Mutating a minibinder against a sulfur carrier protein

The target was the molybdopterin synthase sulfur carrier subunit from Planctomycetota.

Target sequence: MKVTVKYSAQARAATGLGSEEIELDEPITVHDLVIRLARQHGSAFRRLALDAGGCPHPSLLVAIGDDQVRPGDHRRLASGEVVTIIPPISGG

Starting binder sequence: SSLIEMLKNYIEQSIKFITDPKYREIADSGFEELMEEVKKIMKSGSPKEKEKAVDLLFDFDYAVQQIIEEMNQ

Here is the predicted structure of the unmutated complex.
């Protein structure tokens, strides 16, 4: 299955990508996707996406399609869904 | 809440971090015009047009973030 991840603001800067397609062997949760993306994109993105405990940062803004979800949400992703990642607001 | 509202609120707050008041005023005015167009598209647009409206908000947000980054150097 495939999902599309779109990156906004500093997440776009940290990954160097506006979007990417993620190939999945099976449905994963939003929680697991955020952790997987943090492992793929290195420390700049990880600092935006994860808290000190290695869990999705509660201030991270995540949407599936048009619906906002919690970044640690255990809702499983479906094929063809678009996940939007917006980092916490930062003054610099 | 919708993705449009998430992006709208994010951009509104981000513009407040533009330290030069002239650029902040330009960004506020440009965003107001963009949101008027987005609202029209969301009321009557096709699914493809609605997707494009979201992409316009992404592009505007990116421009705002670039301004903030340059001012903080």
């Amino acid at each position: 299955m495939k999902v599309t991840v779109k990156y906004s603001a500093q997440a776009r800067a940290a990954t160097g990508l506006g979007s990417e397609e993620i190939e999945l062997d099976e449905p994963i949760t939003v929680h697991d996707l955020v952790i997987r993306l943090a492992r793929q994109h290195g420390s700049a993105f990880r600092r935006l996406a994860l808290d000190a405990g290695g869990c999705p940062h509660p201030s991270l803004l995540v949407a599936i399609g048009d619906d906002q979800v919690r970044p640690g949400d255990h809702r499983r992703l479906a094929s063809g869904e678009v996940v939007t990642i917006i980092p916490p607001i930062s003054g610099g | 809440s919708s993705l449009i509202e998430m992006l709208k609120n994010y951009i509104e707050q981000s513009i407040k971090f533009i330290t030069d008041p002239k650029y902040r005023e330009i960004a506020d005015s440009g965003f107001e015009e963009l949101m008027e167009e987005v609202k029209k598209i969301m009321k009557s647009g096709s699914p493809k047009e609605k997707e494009k409206a979201v992409d316009l908000l992404f592009d505007f947000d990116y421009a705002v973030q670039q301004i903030i980054e340059e001012m903080n150097q």

All structures and binding outcomes described here were computed predictions, untested by experiment.

The first variant carried the binder mutations Y10M and F58Q. Y10, in helix 1, had rested against target A9, I86 and I89 and hydrogen-bonded to the backbone of P87, while F58, in helix 3, had covered target K6, S8 and T84. With both mutations, the binder was predicted to bind less tightly than the starting design, which remained the running best. No reliable bound structure emerged, perhaps because two aromatic contacts were removed at once.

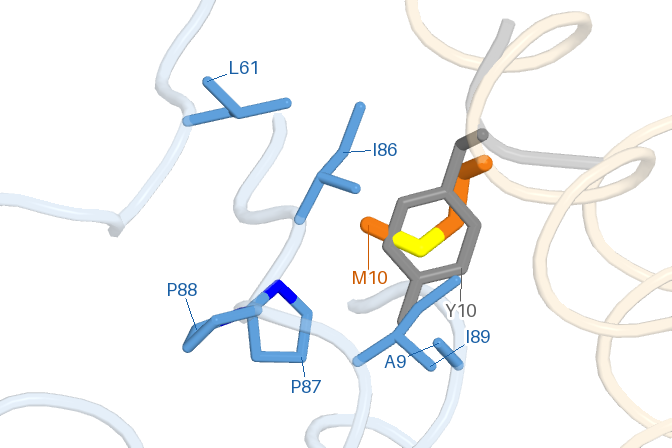
Y10M near target A9, I86, P87 and I89, with the old side chain in gray, the new one in orange and target residues in blue. Only one of the repeated predictions is pictured each time, with dashes for its possible hydrogen bonds; the text goes by what most predictions agree on, which may be fewer bonds.

M6L changed a helix 1 methionine that had touched target L61, A63, Q68 and I86. Compared with the running best, it was predicted to preserve affinity, and it was not adopted. Leucine kept all those contacts except A63, suggesting that either nonpolar side chain could serve here.

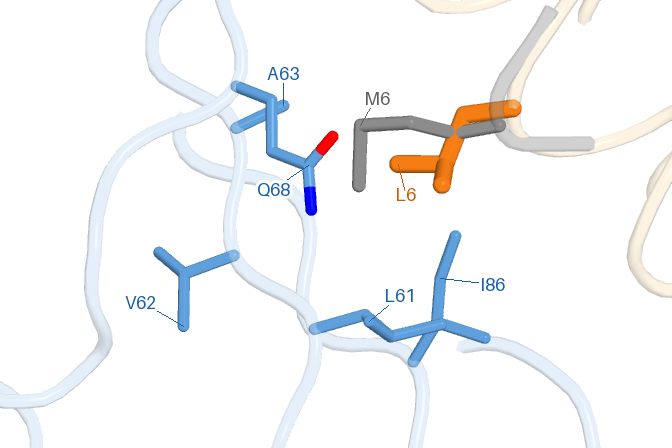
M6L beside target L61, A63, Q68 and I86.

Consider F58W with D59E, both in helix 3. F58 had lain against target K6, S8 and T84, and D59 had formed a salt bridge with target R12. Predicted affinity fell relative to the running best. The binder could not be placed with confidence, so it was unclear whether the bulkier ring, the longer acid or both were responsible.

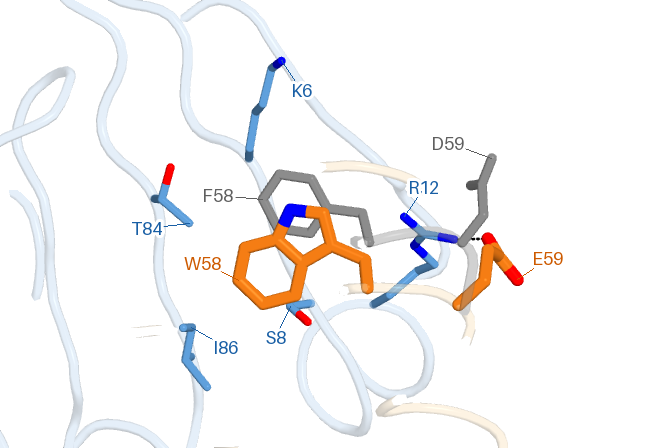
F58W and D59E with target K6, S8, R12 and T84.

The next variant combined S1P, at the N-terminus, with Q65A, in helix 3. S1 had only grazed target D66, and Q65 had leaned on target A9. With this pair, predicted binding improved greatly, and the variant became the running best. P1 met target Q68, and A65 touched both A9 and Q10 of the target. Elsewhere, binder L3 gained a hydrogen bond and K50 a salt bridge to target D66, and binder Y10 settled against target P87. A small side chain at position 65 may have let the helix seat better, although proline could also have contributed.

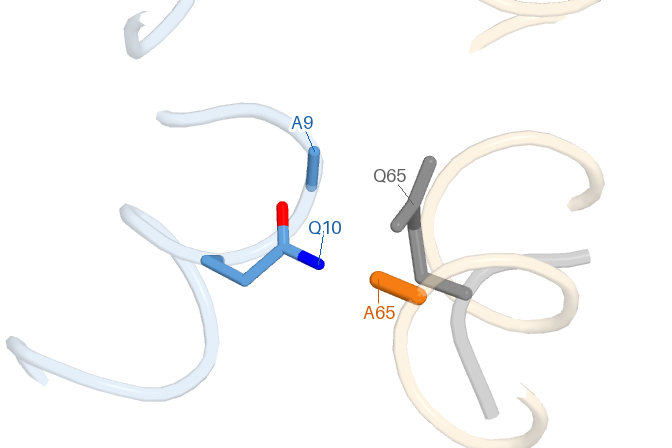
Q65A facing target A9 and Q10.

L7I and A65Q were then made together. L7, in helix 1, had contacted target I86, and A65 had sat against target A9 and Q10. With these mutations, the modelled binder appeared to bind far less tightly. I7 scarcely reached I86, Q65 only brushed Q10, and binder Y10 and D61 lost their packing against A9. This was consistent with a preference for a small residue at 65, but the isoleucine might have shared the blame.

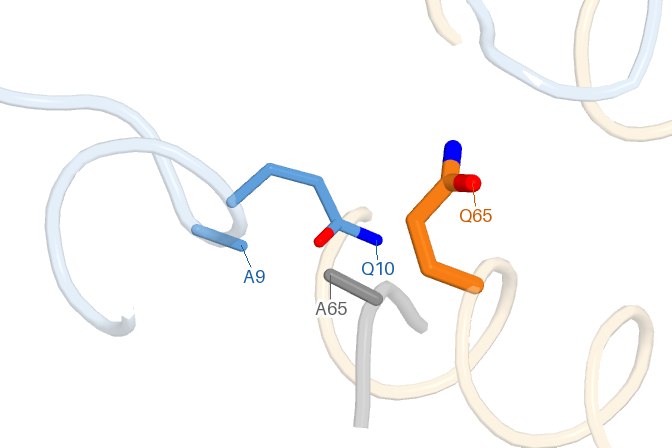
A65Q facing target A9 and Q10.

F58Y added a hydroxyl to the ring that lay over target K6, S8 and T84. Compared with the running best, it was predicted to reduce affinity. Tyrosine kept those contacts and hydrogen-bonded to T84, while binder K50 lost its salt bridge to target D66. The new hydrogen bond may not have repaid the cost of fitting a larger, more polar group into this site.

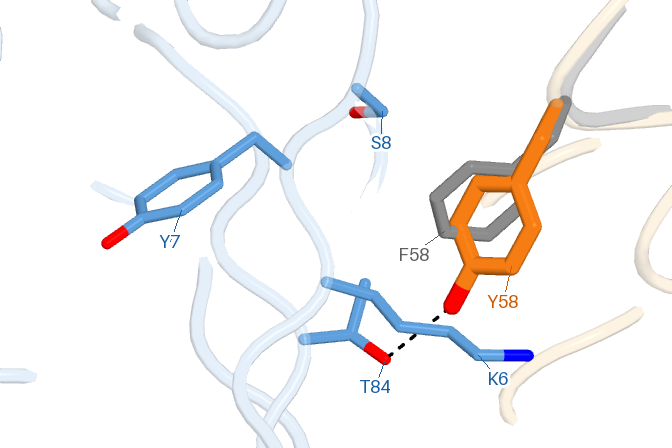
F58Y against target K6, Y7, S8 and T84.

Consider L3I with V54L. L3, in helix 1, had made backbone hydrogen bonds with target D66 and touched T84, whereas V54, in helix 3, had no lasting target contact. Computed affinity was lower than that of the running best. I3 retained the leucine's contacts and L54 still had no steady partner, so neither position offered a direct explanation. A lost salt bridge between binder D55 and target K6 may have mattered.

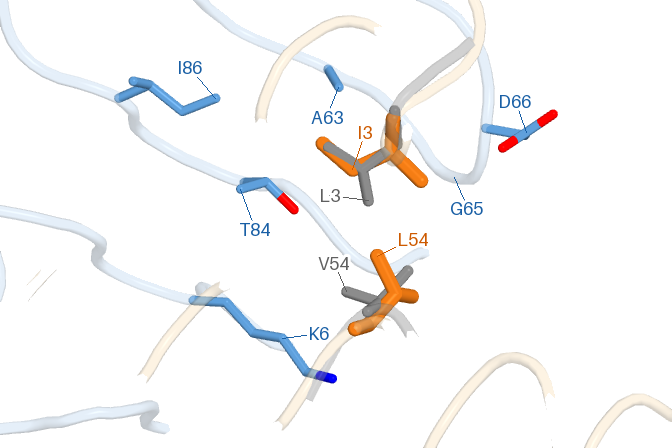
L3I and V54L with target K6, D66, T84 and I86.

L3S and K50L altered two residues that had engaged target D66, L3 through backbone hydrogen bonds and K50, in helix 3, through a salt bridge. With these changes, predicted binding weakened sharply, and no dependable complex was obtained. Serine offers little nonpolar surface to target T84 and leucine cannot pair with an acid, so either change could have hurt.

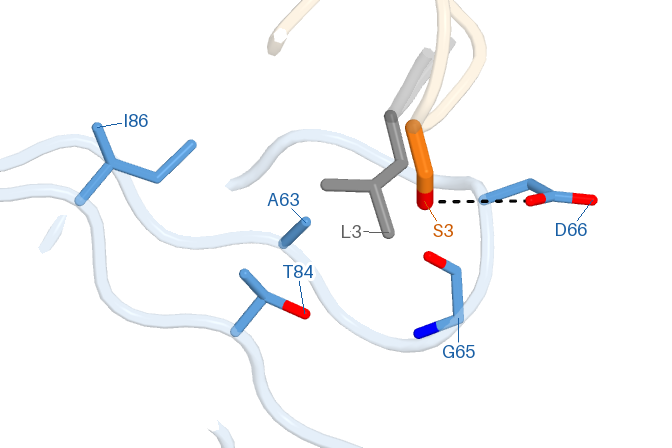
L3S near target A63, D66, T84 and I86.

Another variant joined P1I to L3R. P1 had touched target Q68, and L3 had contacted target D66 and T84. With the pair, the binder was expected to bind much less tightly. I1 gained a backbone hydrogen bond with Q68, but R3 lost T84 and part of the hydrogen bonding to D66. Binder Y10 also let go of target P87, and the salt bridge from binder K50 disappeared. These losses apparently outweighed the new contacts.

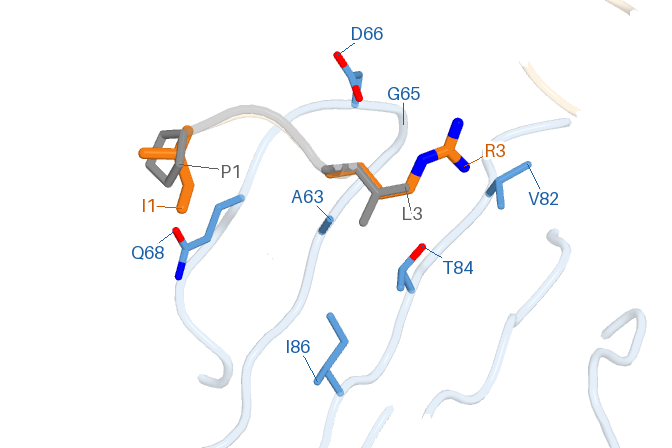
L3R and P1I with target D66, Q68 and T84.

F17K and Y62M replaced two aromatic residues. F17, in helix 1, had rested on target I89 and G91, and Y62, in helix 3, on target R12 and A13. Together the mutations were predicted to reduce affinity greatly compared with the running best. The bound arrangement was uncertain, though lost packing on either helix was a plausible cause.

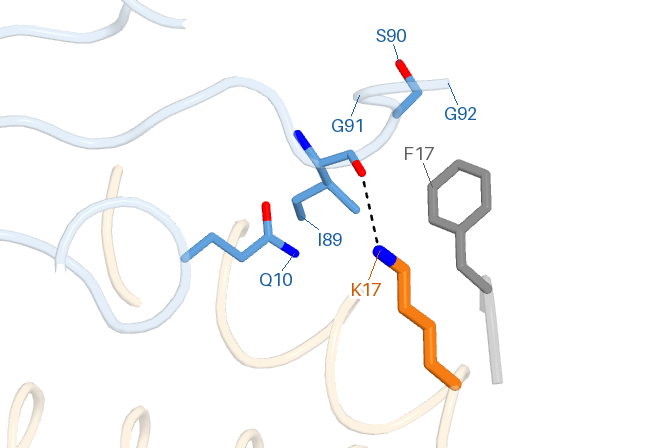
F17K near target Q10, I89, S90, G91 and G92.

Consider L7F, which enlarged the leucine that touched target I86. Relative to the running best, predicted affinity was lowered. F7 kept I86 and also reached target S8, but binder F58 shifted from target T84 toward R12 and G18, and binder K50 lost its salt bridge. The added ring probably crowded the interface between the helices.

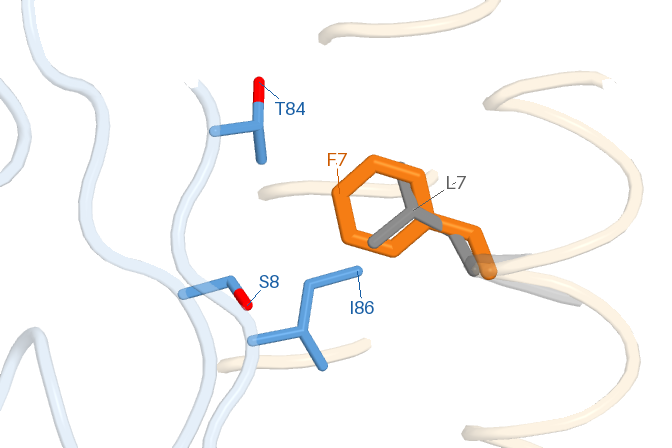
L7F beside target S8, T84 and I86.

L3F came with K50M. L3 had touched target T84 and hydrogen-bonded with D66, the same acid that binder K50 had paired with. With both replaced, computed binding weakened greatly. There was no trustworthy structure to inspect, but a ring may have been too bulky at position 3, and methionine could not supply the lysine's charge.

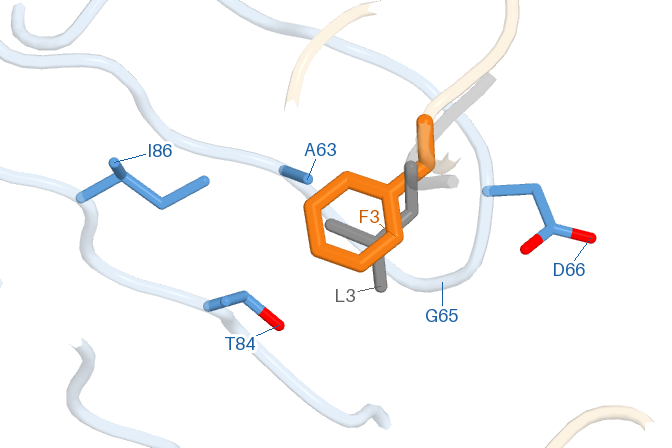
L3F near target A63, D66, T84 and I86.

L3Y and Q13E both lay in helix 1, where L3 had met target D66 and T84, and Q13 had rested on target I89. With these mutations, the binder was predicted to hold the target far less tightly. Its placement was unresolved. Extra bulk at position 3 was again a possible cause, as was a new charge beside the nonpolar I89.

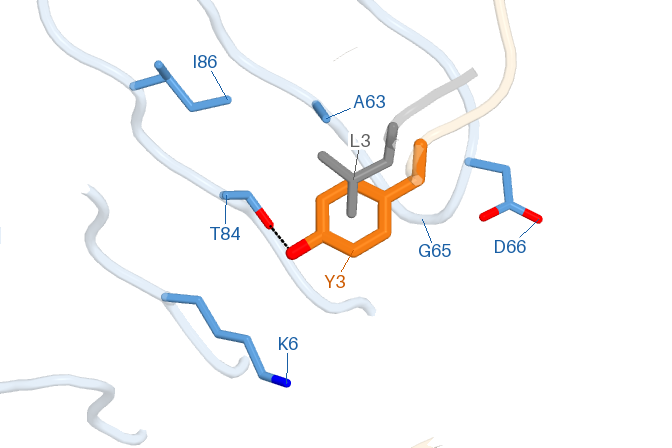
L3Y near target K6, D66, T84 and I86.

F58L put a smaller, aliphatic side chain in place of the ring on target K6, S8 and T84. It was predicted to enhance affinity, and the variant became the running best. L58 kept K6 and S8 but gave up T84. Binder E51 gained a salt bridge with target K6, while binder P1 lost its contact with target Q68. Leucine probably fitted this strand surface more easily than phenylalanine or tyrosine while remaining nonpolar.

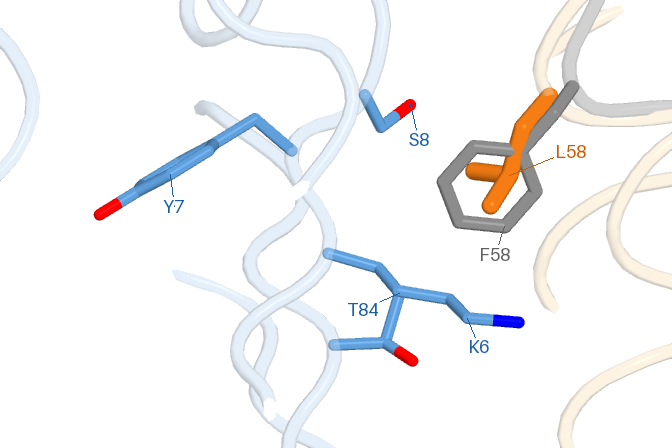
F58L against target K6, Y7, S8 and T84.

Consider L7I with F17L. L7 had contacted target I86, and F17 had covered target I89 and G91. Modelled affinity dropped below that of the new running best. I7 again made only glancing contact with I86, and L17 kept just I89. Isoleucine branches close to the backbone and may have lacked leucine's reach, although its effect was not isolated.

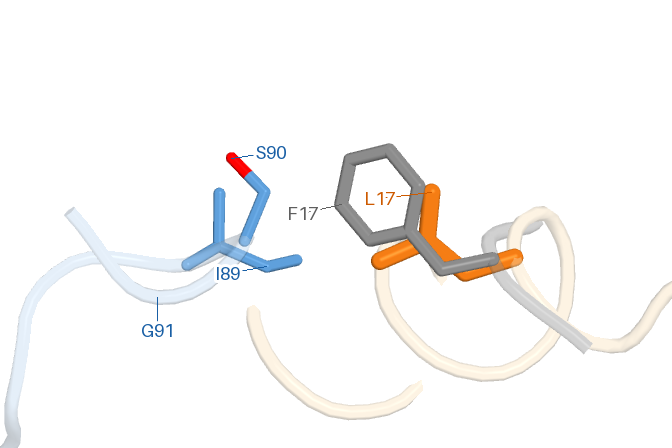
F17L beside target I89, S90 and G91.

F17K was next paired with D59N. F17 had lain on target I89 and G91, and D59 had formed the salt bridge with target R12. With this combination, predicted binding weakened. K17 merely skimmed target I89, S90 and G91, and N59 made a hydrogen bond to R12 in place of the charge pair. Reduced packing and reduced electrostatic attraction could each have contributed.

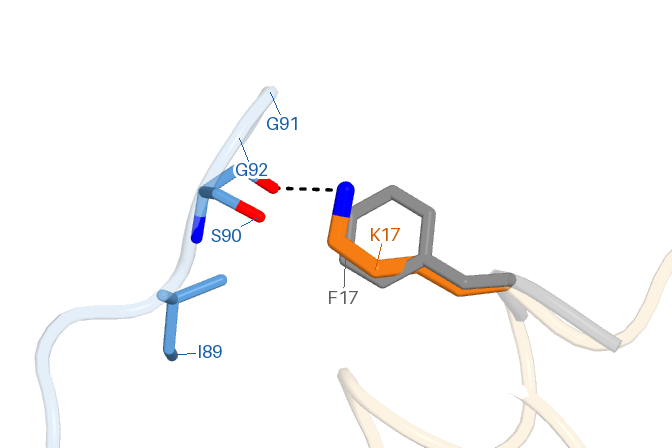
F17K beside target I89, S90, G91 and G92.

I4V was combined with L58E. I4, in helix 1, had made only faint contact with target D66, and L58 had sat against target K6 and S8. With these mutations, the binder was expected to bind far less tightly, and no convincing bound structure was found. Placing a charge at a closely packed position may have been costly even with target K6 nearby, though an effect of the valine could not be excluded.

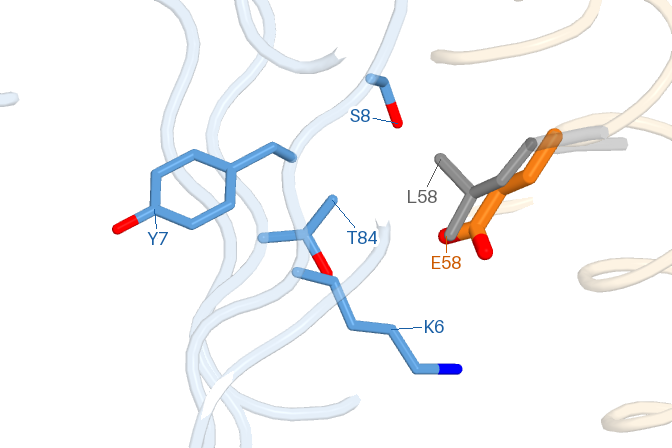
L58E near target K6, Y7, S8 and T84.

S14M and F17V sat about a turn apart in helix 1. S14 had hardly reached target I89, while F17 had rested on I89 and G91. The pair was predicted to enhance affinity, and the variant became the running best. M14 packed against target A9 and I89, whereas V17 only brushed target I89 and G92. The methionine's nonpolar contacts may have more than replaced those of the ring, but neither mutation was tested alone.

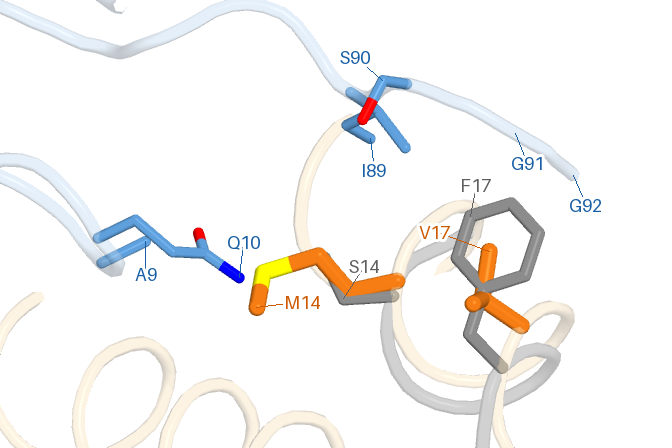
F17V and S14M with target A9, I89, G91 and G92.

Consider S2K with M6T. S2, in the N-terminal loop, had just grazed target D66, and M6 had lain against target A63 and Q68. Predicted affinity was about the same as that of the running best, and the pair was not adopted. K2 rested on D66 and formed a salt bridge with target D67, while T6 traded the methionine's packing for a hydrogen bond to Q68. The new polar contacts may have roughly offset the lost nonpolar ones.

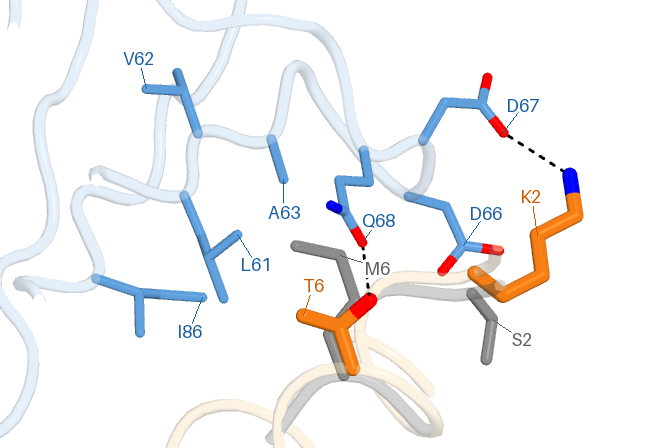
M6T and S2K with target A63, D66, D67 and Q68.

The best design overall carried S1P, S14M, F17V, F58L and Q65A. It was predicted to bind far better than the starting design, and its interface was modelled with confidence.

Final binder sequence: PSLIEMLKNYIEQMIKVITDPKYREIADSGFEELMEEVKKIMKSGSPKEKEKAVDLLLDFDYAVAQIIEEMNQ

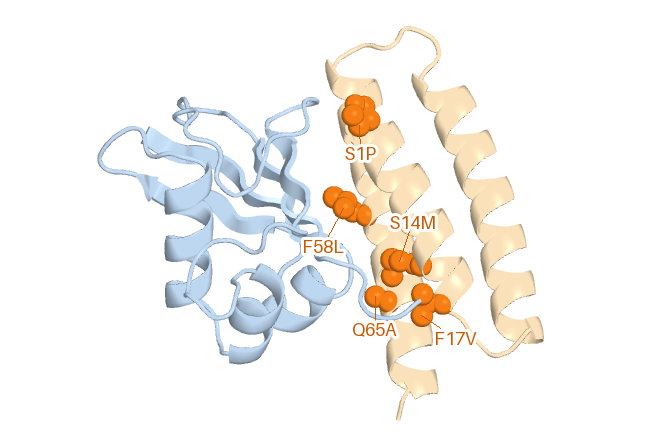
The whole final complex, with the target in pale blue, the binder in pale orange and the side chains that differ from the start as orange spheres.

The predictions favored an interface carried by binder helices 1 and 3. On helix 1, they favored leucine at position 3, touching target T84 with its backbone bonded to D66, and leucine at 7, reaching target I86. Binder Y10 and M14 supplied large side chains to cover target A9 and I89, with the tyrosine also bonding to the backbone of target P87. Position 6 appeared more tolerant. On helix 3, they favored a medium-sized nonpolar residue at 58, over target K6 and S8, and probably a small one at 65, against target A9 and Q10. Around these, the binder acids E51 and D55 paired with target K6, binder D59 paired with target R12, and binder Y62 lay on target R12 and A13.

The predictions disfavored phenylalanine at binder position 7 and tyrosine at 58. Less certainly, because the mutations came in pairs, they also argued against replacing L3, putting isoleucine at 7 or lysine at 17, placing a very bulky, polar or charged residue at 58, removing the charge at 59, and restoring glutamine at 65.